# Antibody Fv variants against a PRD domain-containing protein

The target is a PRD domain-containing protein from Enterobacterales: MEQRLQILASANLISAEVHQGMLKVVNKLEQQWGLVIRNSQGQMAITHMANALMRCARGEPVAAMDNELFSEVVESELFERLQMINNDLLSEFSIQIPESEKTYLLSNLYALHLAQAD

The starting Fv, numbered sequentially along each chain, is: VH: EVQLVQSGAEVKKPGSSVKVSCKASGYPLNRGRYSWVRQAPGQGLEWMGEIVPLFKFTYYAQKFQGRVTITADESTSTAYMELSSLRSEDTAVYYCARKFTIRPRTPDYWGQGTLVTVSS VL: NFMLTQPHSVSESPGKTVTISCTRSSGSIGSNYVQWYQQRPGSAPTTVIYRNSERQSGVPDRFSGSIDSSSNSASLTISGLKTEDEADYYCQSRDGELLTTVFGGGTKLTVL

This is the structural model for those sequences.
């Protein structure tokens, strides 16, 4: 986790601000929200969020996830929890995240919950 | 009501492949995790792998890595498990199971099982 | 990357209490939730306990689950045994690092 973020920062793929904020995100997910993130799903979610923040900092957000696919996340019993987690994670950054990018951030949090359920 | 209905029993020769289907009804396919578990005659349950259909993420037991492929088709609400290079020790009942979740009182659902017999 | 070890069989009389153990070989039993499944001959398994101690809908109160960090194990306890409880029981947990599922070897419960 932290080593991968260091590699991205060293390669100038993420800024120092995004790097430091993402280290806090890793700590929050584990310590405050109790998620098991030391796995392939956690690495994917962390890497995706770091890249999304960089895209938004450059003014280059991606289009939203397909509405029918995202509706599965919205209609899940987890959705309010996913929003609470996502808002808490994003509070570490001043970068503005449009709703289009949030569809993927929330979906990655949903996938992370599904992967460790039971 | 949520149901998982599997394809019928199959008899296969060693070295061939089998593809078992698992049709989900009563709940959207994309809202869960679908596992494949087998049970050889007189033996315990053995997890083979699973899929998260919404993202098409798959996870496989190391023992089956390279021989098993798990897929899902939302348009037909059907999950599939394909096992290749069959051997006699692959004779088993193959179950699909819907696994869910951190929500209280959400039941796990199991298909009825599919007997696959590998005979020489 | 761990095993779950159960006794091969247990037996007890109707009305009595039985406990089936499930011991994790490496890492903490508390790292991931433990589920318990019941399987009658010729039938698919059904969930009786999930998330260590939660009863599945329709499961009688006489079924209970727990974990014990000191012995690194989970337990299924069935009180007031009935002949209908005679079945195979499997514990299950998840490997959070590999994202794989591990079943115990199973325990045959006989109600004499």

All structures are computer models, and the effects on binding are predicted from them rather than measured.

(1) VH Phe55 to Val is combined with VL Arg94 to Pro. Phe55 rests against target Ser107, Tyr110 and Ala111, while Arg94 hydrogen-bonds to the target Ala115 backbone and contacts Gln116. The variant is predicted to bind far worse, so the starting Fv remains the parent sequence. No reliable binding pose emerges. Losing either the aromatic packing or the hydrogen bond could be responsible.

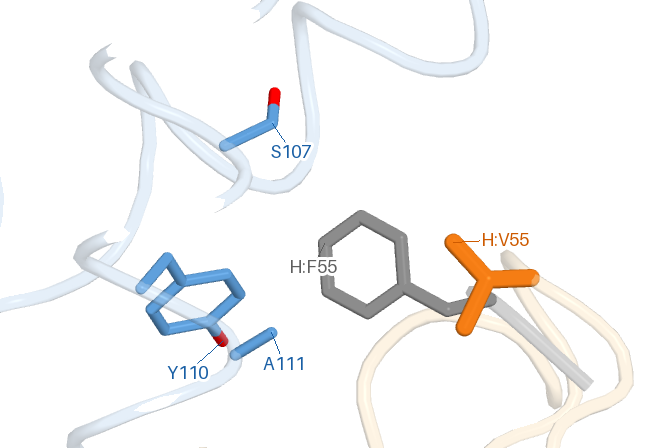
VH Phe55 to Val, overlaid on the parent pose, with the old side chain gray, the new one orange, and target Ser107, Tyr110 and Ala111 blue. Throughout, dashed lines are the polar contacts of just the one model drawn; only those that persist from model to model count as bonds in the text.

(2) This variant carries VH Leu54 to Tyr and VH Thr101 to Tyr. Leu54 sits against target Leu69, Glu72 and Tyr110, and Thr101 grazes target Ala117. The pair is predicted to impair binding severely and is dropped. The complex cannot be modelled with confidence, perhaps because one or both rings are too bulky.

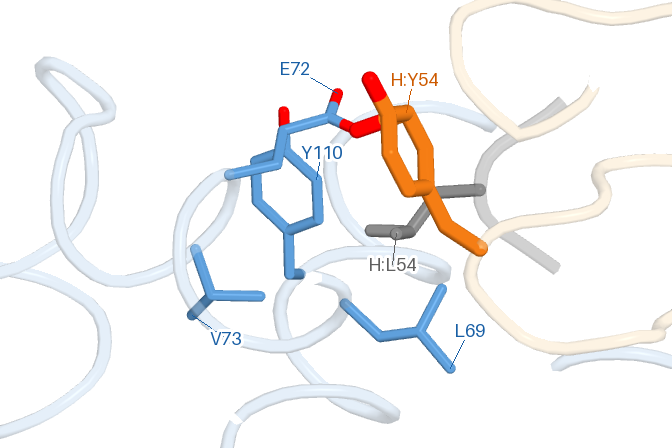
VH Leu54 to Tyr, with target Leu69, Glu72, Val73 and Tyr110.

(3) VH Gly32 to Tyr changes a CDR-H1 residue in marginal contact with target Leu114. It is predicted to diminish binding sharply, and glycine stays. The variant has no dependable pose. The loop may lack room for a large side chain, or may need the backbone freedom of glycine.

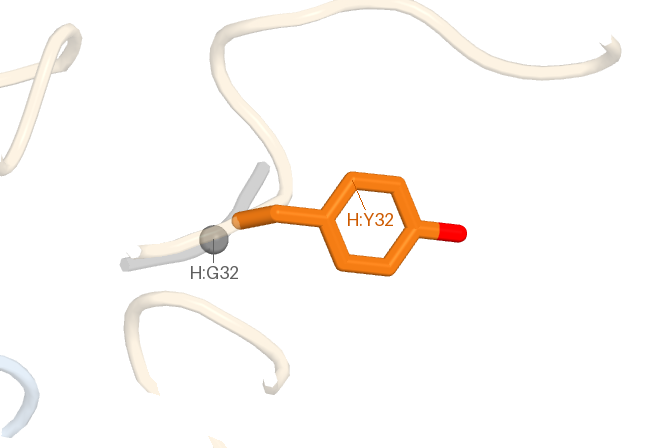
VH Gly32 to Tyr, overlaid on the parent pose.

(4) VH Gly32 to Trp accompanies VH Arg33 to Ile. Gly32 lies near target Leu114, while Arg33 hydrogen-bonds to the target backbone at Leu114 and Ala117 and forms a salt bridge with Asp118. Predicted binding is far worse, leaving the parent sequence unchanged. No convincing complex is obtained. Crowding at position 32 would fit variant 3, but isoleucine also lacks arginine's hydrogen-bond donors.

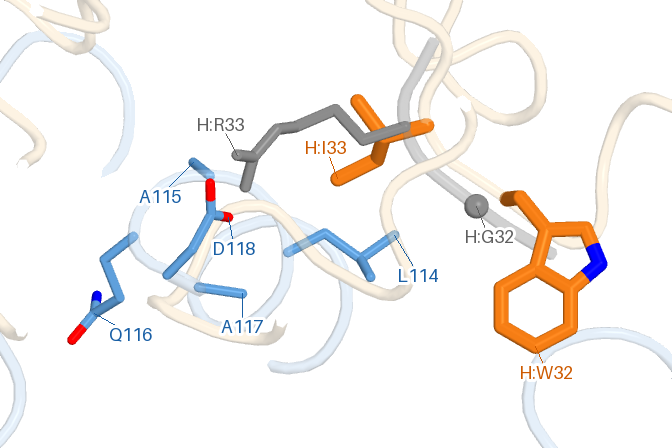
VH Gly32 to Trp and Arg33 to Ile, overlaid on the parent pose, with target Leu114 through Asp118.

(5) VL Ser31 to Tyr enlarges a CDR-L1 residue that only brushes target Val36. The mutation is predicted to impair binding greatly and is not kept. The pose is uncertain, and serine's slight contact does not explain so large an effect.

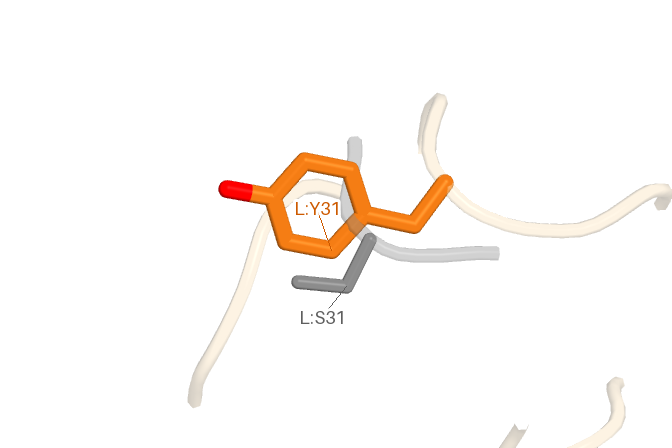
Close-up of VL Ser31 to Tyr.

(6) VH Phe57 to Glu is paired with VH Thr101 to Leu. Phe57 lies against target Gln41 and Met44, and Thr101 just reaches target Ala117. The variant is predicted to bind much worse and is set aside. It cannot be placed reliably on the target. A charge beside the methionine may be costly, as may losing the threonine hydroxyl.

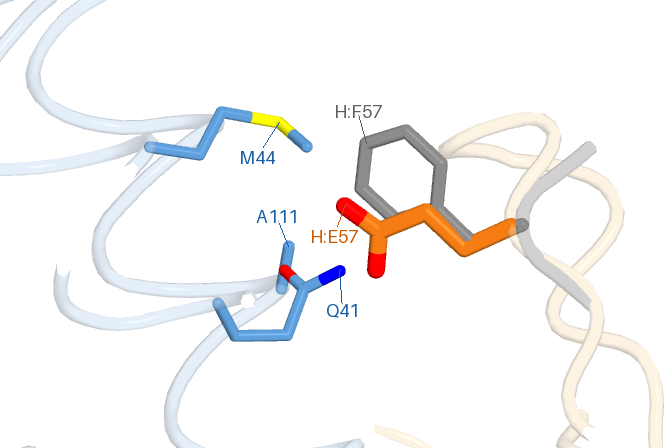
VH Phe57 to Glu, overlaid on the parent pose, with target Gln41, Met44 and Ala111.

(7) VH Asn30 to Arg and VH Arg33 to Lys both alter CDR-H1. Asn30 contacts target Glu72, while Arg33 bonds to the backbone of target Leu114 and Ala117 and pairs with Asp118. Together they are predicted to boost binding strongly, and the variant becomes the parent sequence. Arg30 packs against Glu72, and Lys33 keeps the backbone hydrogen bonds without the salt bridge. A positive charge beside the acidic target helix plausibly helps, although this variant cannot separate the two mutations.

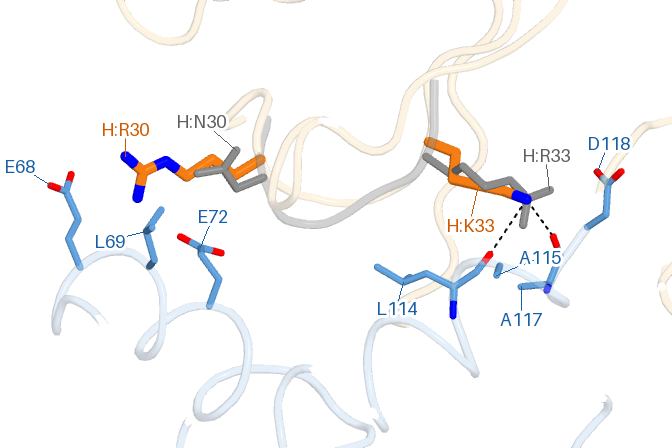
VH Asn30 to Arg and Arg33 to Lys, with target residues including Glu72, Leu114, Ala117 and Asp118.

(8) VH Lys99 to Asn replaces a CDR-H3 residue that forms a salt bridge with target Asp118. A large loss of binding is predicted, so lysine is retained. The modelling yields no trustworthy pose. Short, neutral asparagine cannot supply the ion pair, which may matter more now that VH residue 33 no longer makes one.

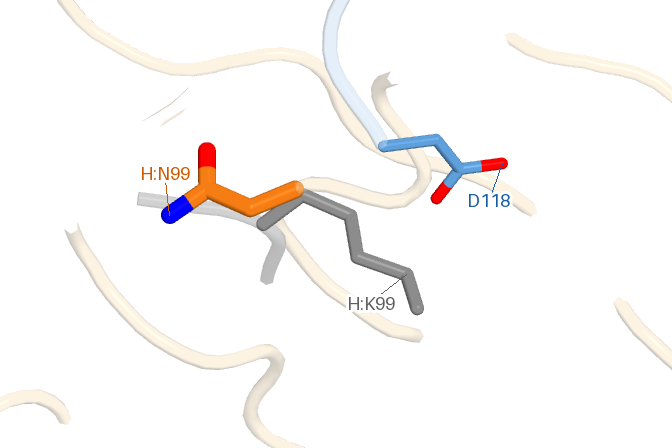
VH Lys99 to Asn, overlaid on the parent pose, with target Asp118.

(9) VH Arg30 to His exchanges a side chain lying against target Glu72. It is predicted to diminish binding and is not carried forward. His30 only skims target Glu68 and Glu72, suggesting that a shorter, mostly neutral residue suits this acidic surface less well. Elsewhere, VH Ile102 gains contact with target Leu114 and VH Arg103 pairs with Glu72, apparently without compensating.

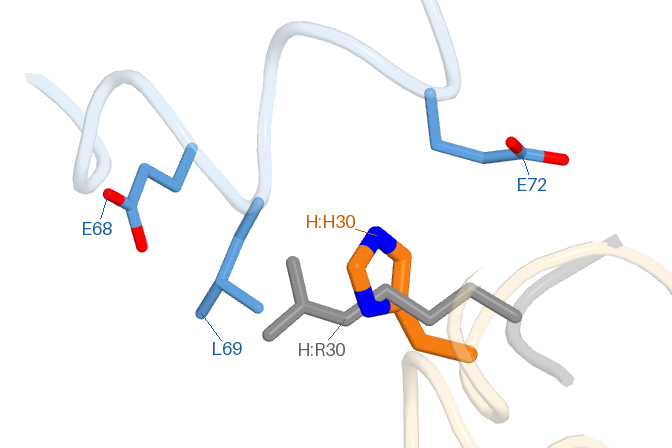
VH Arg30 to His, with target Glu68, Leu69 and Glu72.

(10) VL Gln35 to Ala comes with VL Arg94 to Lys. Gln35 contacts target Asp118 and hydrogen-bonds to its backbone. Arg94 bonds to the target Ala115 backbone, touches Gln116 and forms a salt bridge with Asp118. The variant is predicted to bind worse, and the parent sequence stands. Ala35 makes no persistent contact and Lys94 retains only Gln116, so lost polar interactions at either position are a likely cause.

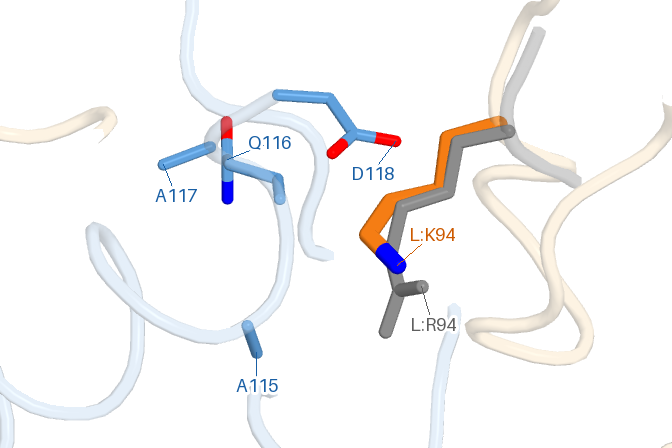
VL Arg94 to Lys, with target Ala115 through Asp118.

(11) VH Val52 to Ile and VH Phe57 to Thr both lie in CDR-H2. Val52 scarcely reaches target Leu114, whereas Phe57 covers target Gln41 and Met44. The combination is predicted to improve binding, and both mutations join the parent sequence. Ile52 and VH Phe55 now pack against Leu114, while Thr57 only grazes Gln41. Isoleucine's extra carbon may fill a hydrophobic gap, though neither mutation is tested alone.

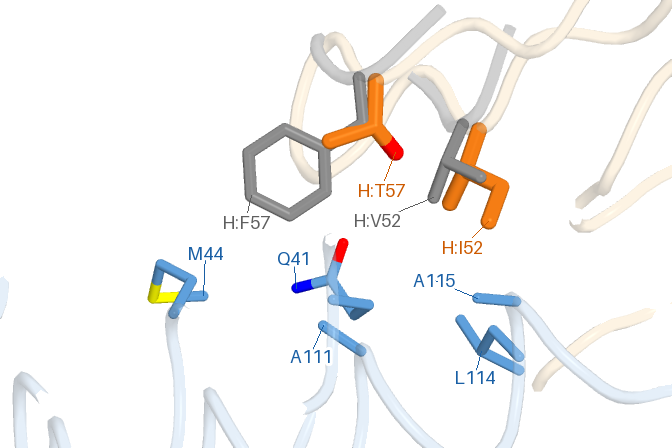
VH Val52 to Ile and Phe57 to Thr, with target Gln41, Met44, Ala111, Leu114 and Ala115.

(12) VH Phe55 to His is made alongside VH Lys99 to Arg. Phe55 contacts target Ser107, Tyr110, Ala111 and Leu114, and Lys99 rests against target Asp118. These mutations are predicted to impair binding heavily, and neither is kept. The bound arrangement is uncertain. Histidine may be too polar for this largely hydrophobic patch, or the bulkier arginine may fit poorly.

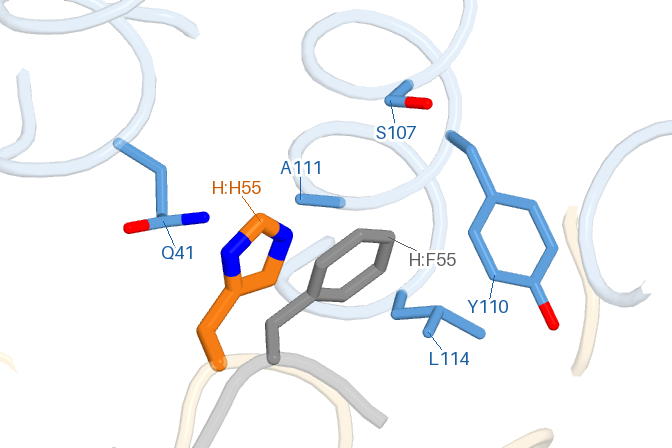
VH Phe55 to His, with target Gln41, Ser107, Tyr110, Ala111 and Leu114.

(13) VH Arg30 to Ser shortens a residue that, in the current parent sequence, both packs and forms a salt bridge with target Glu72. The variant is predicted to bind far worse, so arginine stays. Ser30 hardly reaches Glu72, and VH Phe55 loses target Leu114, although VH Leu54 gains contact with target Leu69. Alongside the asparagine and histidine results, this suggests that length and positive charge matter here.

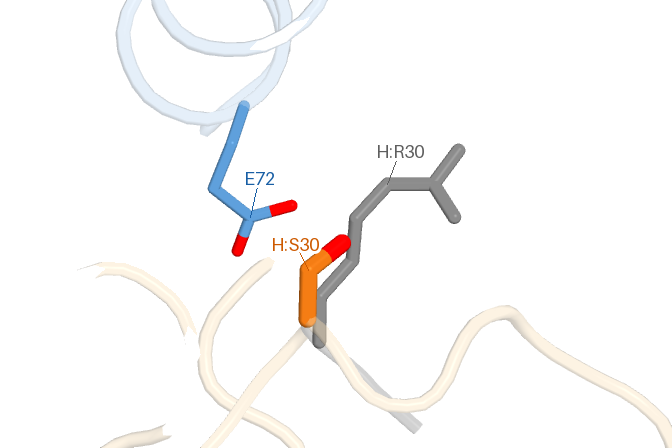
VH Arg30 to Ser, with target Glu72.

(14) VH Phe100 to Asp changes a CDR-H3 residue that touches target Leu114 in the starting Fv but has no consistent contact in the parent sequence. The mutation is predicted to boost binding and is adopted. Asp100 has no lasting target contact either, so the effect is probably indirect, perhaps through loop shape. The VH Thr101 backbone gains a hydrogen bond to target Ser76, VL Asn32 bonds to the target Gln116 backbone, and VL Leu99 meets Gln116. VH Phe55 loses its contact with Leu114.

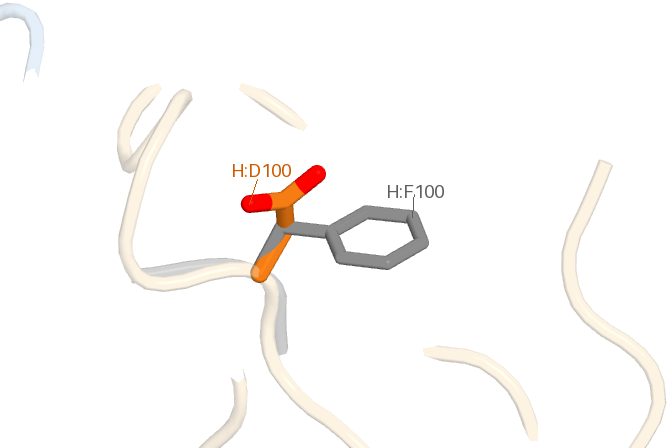
Close-up of VH Phe100 to Asp.

(15) VH Phe55 to Arg is combined with VH Thr57 to Pro. Phe55 sits on target Ser107, Tyr110 and Ala111, and Thr57 lightly touches target Gln41. The pair is predicted to diminish binding greatly and is discarded. No reliable pose results. Burying a charge at position 55 could be unfavorable, and proline could distort CDR-H2.

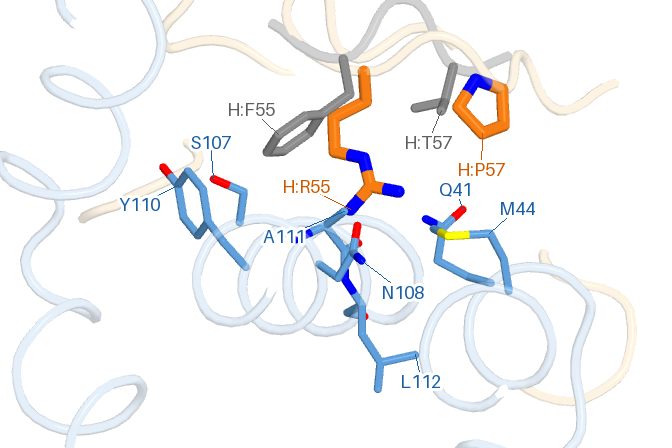
VH Phe55 to Arg and Thr57 to Pro, overlaid on the parent pose, with target residues including Gln41, Met44, Ser107, Tyr110 and Ala111.

Variant 14 is the best overall and is predicted to bind far better than the starting Fv, with a confidently modelled interface. It carries Asn30 to Arg, Arg33 to Lys, Val52 to Ile, Phe57 to Thr and Phe100 to Asp, all in VH.

Its sequence is: VH: EVQLVQSGAEVKKPGSSVKVSCKASGYPLRRGKYSWVRQAPGQGLEWMGEIIPLFKTTYYAQKFQGRVTITADESTSTAYMELSSLRSEDTAVYYCARKDTIRPRTPDYWGQGTLVTVSS VL: NFMLTQPHSVSESPGKTVTISCTRSSGSIGSNYVQWYQQRPGSAPTTVIYRNSERQSGVPDRFSGSIDSSSNSASLTISGLKTEDEADYYCQSRDGELLTTVFGGGTKLTVL

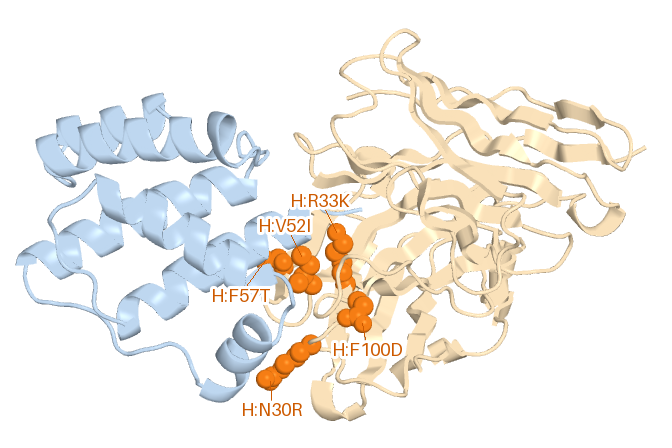
The final complex, with the target pale blue, the Fv pale orange and side chains that differ from the start as orange spheres.

The predictions favor a hydrophobic center flanked by positive charges. In the center, VH Ile52, Leu54 and Phe55 cover target Leu69, Tyr110, Ala111 and Leu114. On one side, the long, basic VH Arg30, Arg31 and Arg103 meet target Glu72, Glu75 and Glu77. On the other, VH Lys33 and VL Arg94 donate hydrogen bonds to the target backbone between Leu114 and Ala117, and lysine is preferred at VH position 99. Further hydrogen bonds link VH Tyr59 to target Gln41 and the VL Gly96 backbone to target Asn39. VH position 57 need not be aromatic, and aspartate is favored over phenylalanine at VH position 100.

Single mutations argue against tyrosine at VH Gly32 or VL Ser31, and against shorter, uncharged replacements for VH Arg30 or Lys99. With less certainty, because the mutations come in pairs, the predictions also disfavor replacing VH Phe55 or VL Arg94, putting a hydrophobic residue at VH position 33, and enlarging VH Leu54 or Thr101.